# Reading a nanobody interface with the copper chaperone PCu(A)C

The starting design is a nanobody that lies across strands of the copper chaperone PCu(A)C, using CDR2, CDR3 and part of its framework.

Target sequence: MMRWMMTLLAGLLTAVAADAHEAAGQHGGRTTDVGAYHVELVAKGETVDLFVTNAKQEPVSAGGFKGAAILVLGGKATRIPLAPAEGNRLSGTAPMALGERPKGAVQLTGPDGATANGKLH

Starting nanobody: QWQLVESGGGLVQAGGSLRLSCTASGFTSGILLMGWYRQTAGNEREWVAFIFSGGLTLYADSVKGRFTISRDNAKNTVYLQMNSLKPEDTAVYYCATLGNGAEGMTSWGQGTPVTVSS

Here is the predicted structure of the unmutated complex.
Amino acid sequence: MMRWMMTLLAGLLTAVAADAHEAAGQHGGRTTDVGAYHVELVAKGETVDLFVTNAKQEPVSAGGFKGAAILVLGGKATRIPLAPAEGNRLSGTAPMALGERPKGAVQLTGPDGATANGKLH
Amino acid sequence: QWQLVESGGGLVQAGGSLRLSCTASGFTSGILLMGWYRQTAGNEREWVAFIFSGGLTLYADSVKGRFTISRDNAKNTVYLQMNSLKPEDTAVYYCATLGNGAEGMTSWGQGTPVTVSS
């Protein structure tokens, strides 16, 4: 108990306290700013997910958004359309399984029709 | 049909600089992205640098910090400023484009050879 309370910071809270830094990657993905929004791109196999939060990092309904991921895959720029899914998630399918963190950008059009881009690293 | 014309290649000593340019003509739709690939004998083309219509840039790790890509949207022209050139940069450099709505890079020029002597 007492050792876990000291390691509470190192156990469960190490994941929270240290990993709460910058609120980066709630889903283990890559974060960037796109216009007025914060986004997190998550790639698993051929699935590309984009999670959208507002300036206060609160989830924003994906309805009314249009998105795209422009990724360098196999040395070629590839556009992957992202359509609204449940919650704050937009989703699309890549033409191949994605490796480690491919370089690219995210394009997002909000419900007001404004389009912005954000760079991924 | 559109056309890509590369220029600016040549022979240069290691440590030197070259500036490549590529002009796209015949496009009626916007071009989302322009950029450069390079190819050495016996190898696949590798990407070098891309620039989006909005000005975002991407660089291959091997050229980051040495090469600068820029774009003049009014002229549909992309430039590659290559500084601190190394013998390993010797290749044929190809211009490429991605049109709006296209799924991948679909346009290539004839290439411009660059030779960096040691």

Numbering runs sequentially along each chain, not by an antibody scheme. The binder's CDR2 covers a surface that includes target Ile70, Val72, Ala105 and Asn117 to Lys119. CDR3 forms backbone hydrogen bonds with target Ala77 and Arg79, and framework Asp61 makes a salt bridge with target Lys103. Every structure and binding effect here is computed, not measured.

## p.Phe52Gly

Problem: CDR2 Phe52 rests against target Ile70 and Ala105. What follows from removing its side chain?

Solution: Predicted binding is far weaker, with no reliable pose. Glycine probably leaves this nonpolar patch uncovered.

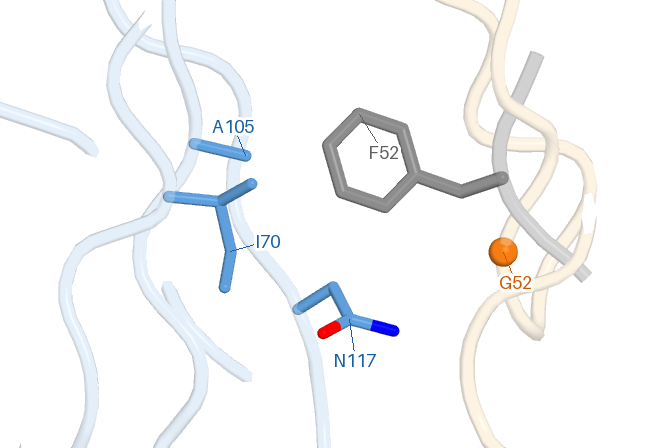
Binder p.Phe52Gly near target Ile70, Ala105 and Asn117, with the old side chain gray, the new residue orange and target residues blue. Each close-up shows one of several predicted models, with close polar atoms joined by dashes; the text goes by what most predictions agree on, which may be fewer bonds.

## p.Phe50Ile, p.Leu58His and p.Tyr59Gln

Problem: In CDR2, Phe50 contacts target Val72 and Ala77, Leu58 meets target Gly104 and Lys119, and Tyr59 grazes target Lys103. How does replacing all three fare?

Solution: Predicted affinity decreases sharply, and the binder's placement becomes uncertain. Lost hydrophobic packing is plausible, but no single replacement can be blamed.

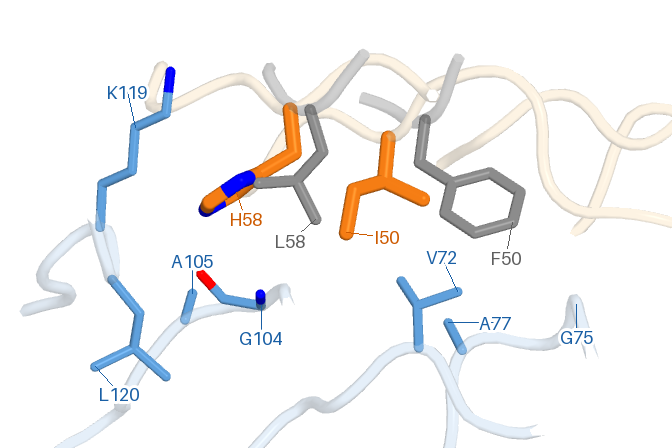
Binder p.Leu58His and p.Phe50Ile near target Val72, Ala77, Gly104 and Lys119.

## p.Gly104Glu

Problem: The binder's Gly104, in CDR3, brushes target Ala77 and Thr78. Does an acidic side chain matter here?

Solution: Predicted affinity is essentially unchanged, so glycine stays. Glutamate only skims target Lys76 and Ala77, apparently adding little.

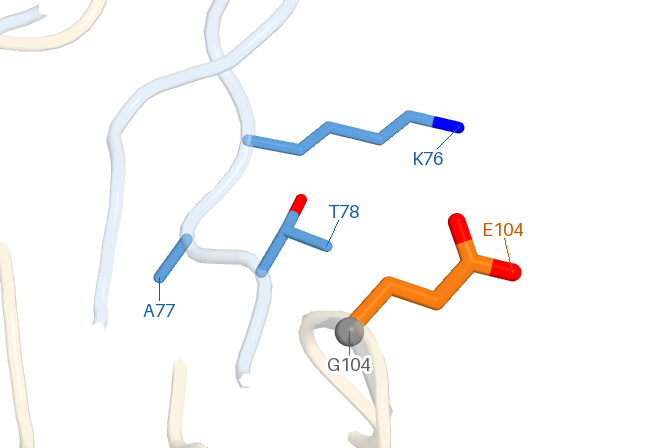
Binder p.Gly104Glu beside target Lys76, Ala77 and Thr78.

## p.Phe52Leu

Problem: What if leucine replaces the binder's Phe52 ring over target Ile70 and Ala105?

Solution: Predicted binding is stronger, and this variant becomes the baseline. Leu52 contacts target Ile70 and Asn117, although binder Glu103 loses its backbone bond to target Arg79. A smaller hydrophobic group may fit this surface more comfortably.

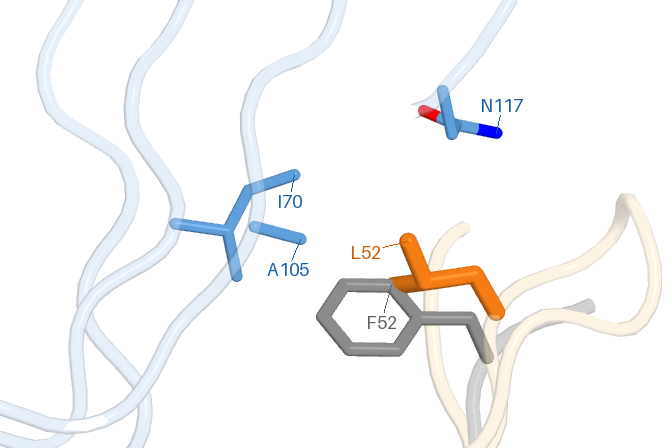
Binder p.Phe52Leu with target Ile70, Ala105 and Asn117.

## p.Leu32Asn

Problem: CDR1 Leu32 leans on target Ile70. What does a polar amide do instead?

Solution: Predicted binding stays about level, and the baseline stands. Asn32 hydrogen-bonds to target Gln107, but among other shifts, binder Thr57 loses its bond to target Lys119. Gains and losses may cancel.

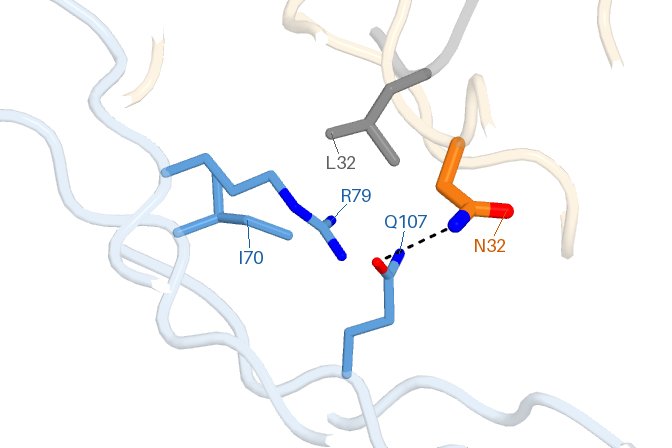
Binder p.Leu32Asn near target Ile70, Arg79 and Gln107.

## p.Met105Val

Problem: CDR3 Met105 lies against target Ala77. How does shorter, branched valine compare?

Solution: Predicted affinity increases, giving a new baseline. Val105 hardly reaches Ala77, but binder Trp47 and Glu103 gain backbone bonds to target Gly75 and Arg79, respectively. Binder Phe50 shifts from target Val72 to Ile70. The shorter side chain may let its neighbours settle.

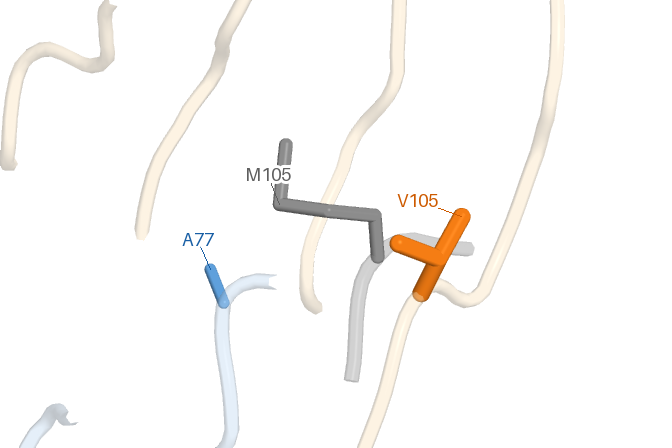
Binder p.Met105Val beside target Ala77.

## p.Leu98Tyr

Problem: CDR3 Leu98 sits against target Arg79. What is the effect of tyrosine?

Solution: Predicted binding is weaker. Tyr98 contacts target Ala77 instead, and its rigid ring may suit this space less well than an aliphatic chain.

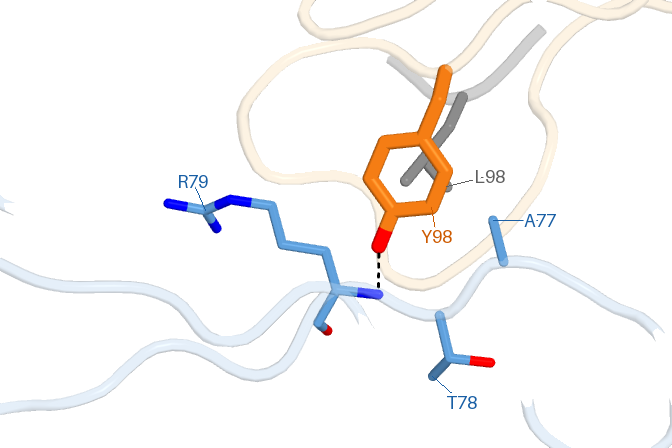
Binder p.Leu98Tyr with target Ala77, Thr78 and Arg79.

## p.Glu103Asp

Problem: CDR3 Glu103 bonds backbone to backbone with target Arg79. What happens when its side chain shortens but keeps its charge?

Solution: Predicted affinity holds roughly steady, and the replacement is not kept. Asp103 has no consistent target contact, suggesting that this bond is dispensable.

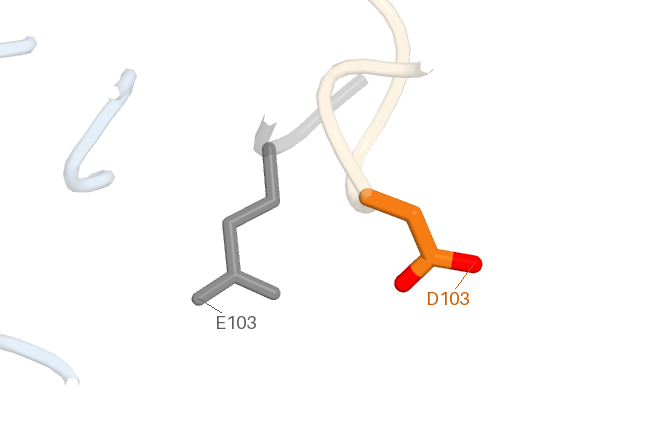
Binder p.Glu103Asp, with the old binder superimposed on the new pose.

## p.Leu33Ile

Problem: CDR1 Leu33 lightly touches target Ile70 and Ala77. Does its isomer behave differently?

Solution: Predicted affinity decreases. Ile33 settles against Ile70, but binder Leu32 loses contact with target Arg79. Branching nearer the backbone may disturb the loop.

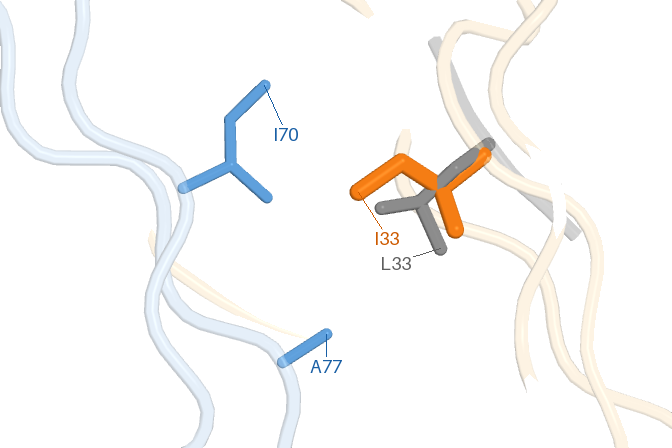
Binder p.Leu33Ile near target Ile70 and Ala77.

## p.Leu56Phe

Problem: CDR2 Leu56 lies along target Asn117, Gly118 and Lys119. How does a larger hydrophobic residue fare?

Solution: Predicted binding is much weaker. Phe56 keeps those contacts and adds target Ala105, but binder Trp47 and Glu103 lose their backbone bonds to the target. The ring may nudge the binder out of position.

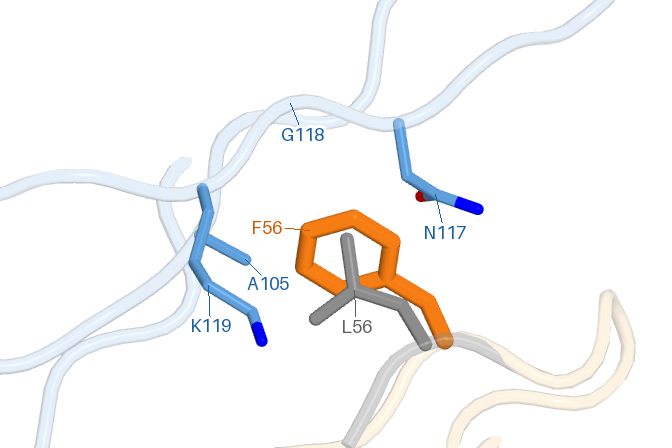
Binder p.Leu56Phe with target Ala105, Asn117, Gly118 and Lys119.

## p.Leu52Phe

Problem: In this baseline, binder Leu52 only grazes target Ile70 and Ala105. What does restoring phenylalanine do?

Solution: Predicted affinity decreases greatly. The ring engages both residues, while binder Leu32, Phe50 and Leu58 lose contact with target Arg79, Ile70 and Lys103, respectively. Its bulk seems to cost packing elsewhere.

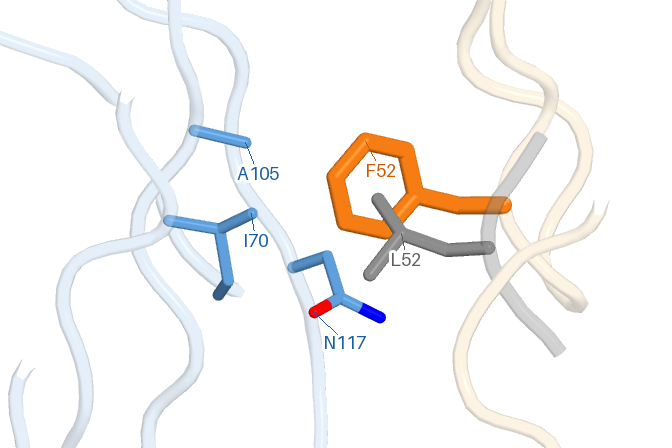
Binder p.Leu52Phe beside target Ile70, Ala105 and Asn117.

## p.Leu98Met, p.Gly101Arg and p.Glu103Thr

Problem: These CDR3 positions all meet target Arg79: Leu98 rests on it, Gly101 brushes it and Glu103 bonds to its backbone. What is the combined effect of replacing them?

Solution: Predicted binding is stronger, and all three enter the baseline. Met98 contacts target Ala77, Arg101 merely skims Arg79, and Thr103 keeps the backbone bond. Binder Leu56 also reaches target Ala105. Flexible methionine may fit where tyrosine does not, but the individual contributions are unresolved.

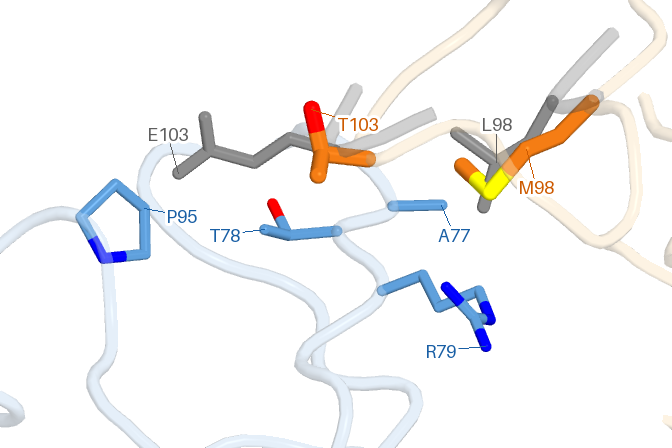
Binder p.Glu103Thr and p.Leu98Met near target Ala77, Thr78 and Arg79.

## p.Leu52Pro, p.Asn100Pro and p.Arg101Tyr

Problem: Binder Leu52 now contacts target Asn117. In CDR3, Asn100 makes a backbone hydrogen bond to target Arg79, which Arg101 grazes. What do two prolines and a tyrosine bring?

Solution: Predicted affinity decreases steeply. The prolines scarcely touch those partners, the hydrogen bond disappears, and Tyr101 finds no lasting contact. Proline's constrained backbone may distort the loops, though the effects cannot be separated.

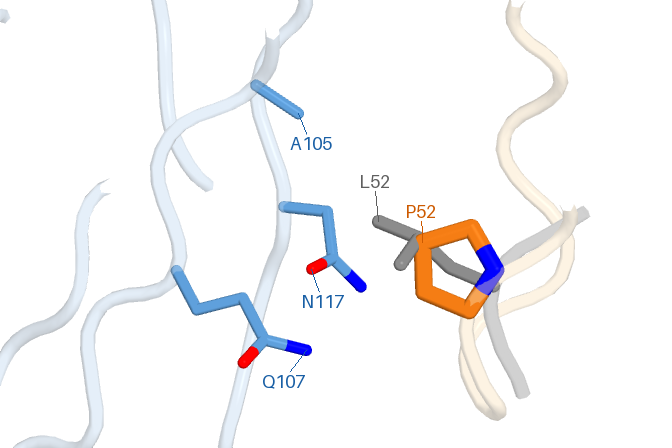
Binder p.Leu52Pro with target Ala105, Gln107 and Asn117.

## p.Ala102Ser

Problem: CDR3 Ala102 has only marginal contact with target Arg79. Does adding a hydroxyl matter?

Solution: Predicted binding is much the same, so alanine remains. Ser102 is equally peripheral, which probably explains the indifference.

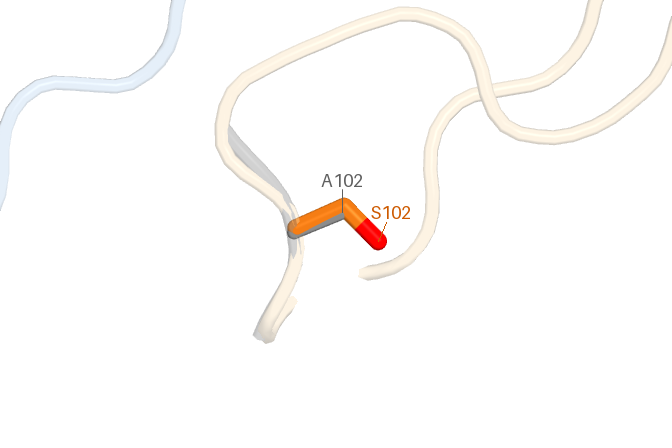
A close view of binder p.Ala102Ser.

## p.Leu56Phe with the altered CDR3

Problem: Binder Leu56 now touches target Ala105 as well as Asn117, Gly118 and Lys119. How does phenylalanine compare in this setting?

Solution: Again, predicted binding is far weaker. Phe56 retains only Asn117 and Lys119. A large loss in both backgrounds suggests that the ring is a poor shape for this site.

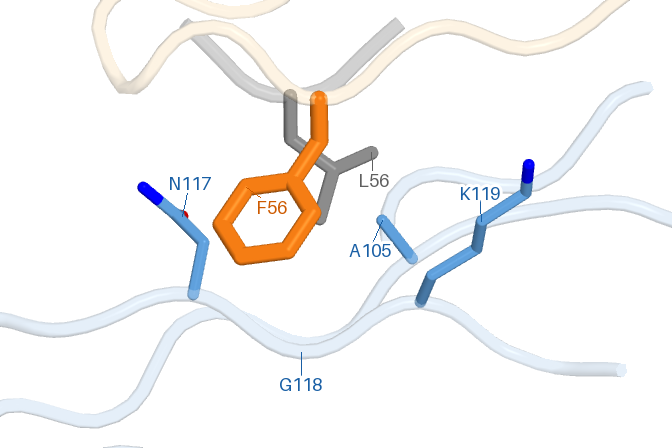
Binder p.Leu56Phe near target Ala105, Asn117, Gly118 and Lys119.

## p.Leu33Phe, p.Leu52Gln and p.Leu58Thr

Problem: Binder Leu33 brushes target Ile70 and Ala77, Leu52 meets target Asn117, and Leu58 covers target Lys103 and Gly104. What if the first grows and the others turn polar?

Solution: Predicted affinity decreases drastically, and no dependable pose emerges. Crowding in CDR1 or lost hydrophobic contact in CDR2 could each contribute.

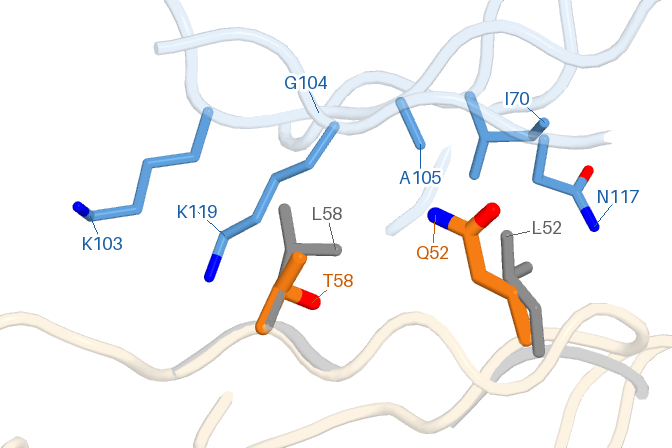
Binder p.Leu58Thr and p.Leu52Gln, superimposed on the baseline pose, near target Ile70, Lys103, Gly104 and Asn117.

## What this target wants from a binder

The best design carries p.Phe52Leu, p.Leu98Met, p.Gly101Arg, p.Glu103Thr and p.Met105Val. Its predicted binding is far stronger than the starting design's, and its interface is modelled with confidence.

Final nanobody: QWQLVESGGGLVQAGGSLRLSCTASGFTSGILLMGWYRQTAGNEREWVAFILSGGLTLYADSVKGRFTISRDNAKNTVYLQMNSLKPEDTAVYYCATMGNRATGVTSWGQGTPVTVSS

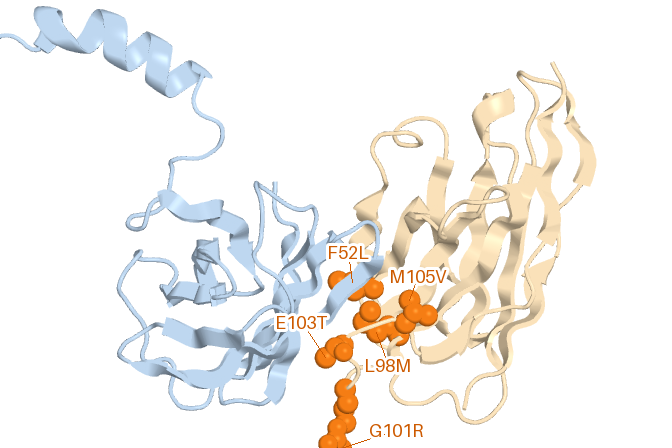
The whole final complex, with the target pale blue, the binder pale orange and side chains that differ from the start as orange spheres.

The predictions favor a hydrophobic CDR2 face, with binder Phe50 on target Ile70 and Ala77, Leu52 on Asn117, Leu56 across Ala105 and Asn117 to Lys119, and Leu58 on Lys103 and Gly104. Size matters: leucine is preferred to phenylalanine at binder positions 52 and 56, and valine to methionine at CDR3 position 105.

Polar contacts surround this face. Hydrogen bonds involving backbone atoms link binder Tyr37 to target Ala77, Trp47 to Gly75, Thr57 to Lys119, and Asn100 and Thr103 to Arg79. Binder Asp61 pairs with target Lys103. Binder positions 32 and 102 to 104 tolerate the replacements tried, while Met98, Arg101 and Thr103 are favored only as a group.

In the binder, the predictions disfavor glycine at 52, isoleucine at 33 and the aromatic rings tried at 52, 56 and 98. Combinations that put proline into the contacting loops or make CDR2 more polar also fare poorly. Extra contact at one residue can cost more elsewhere, so the fit of the whole face is the better guide to predicted affinity.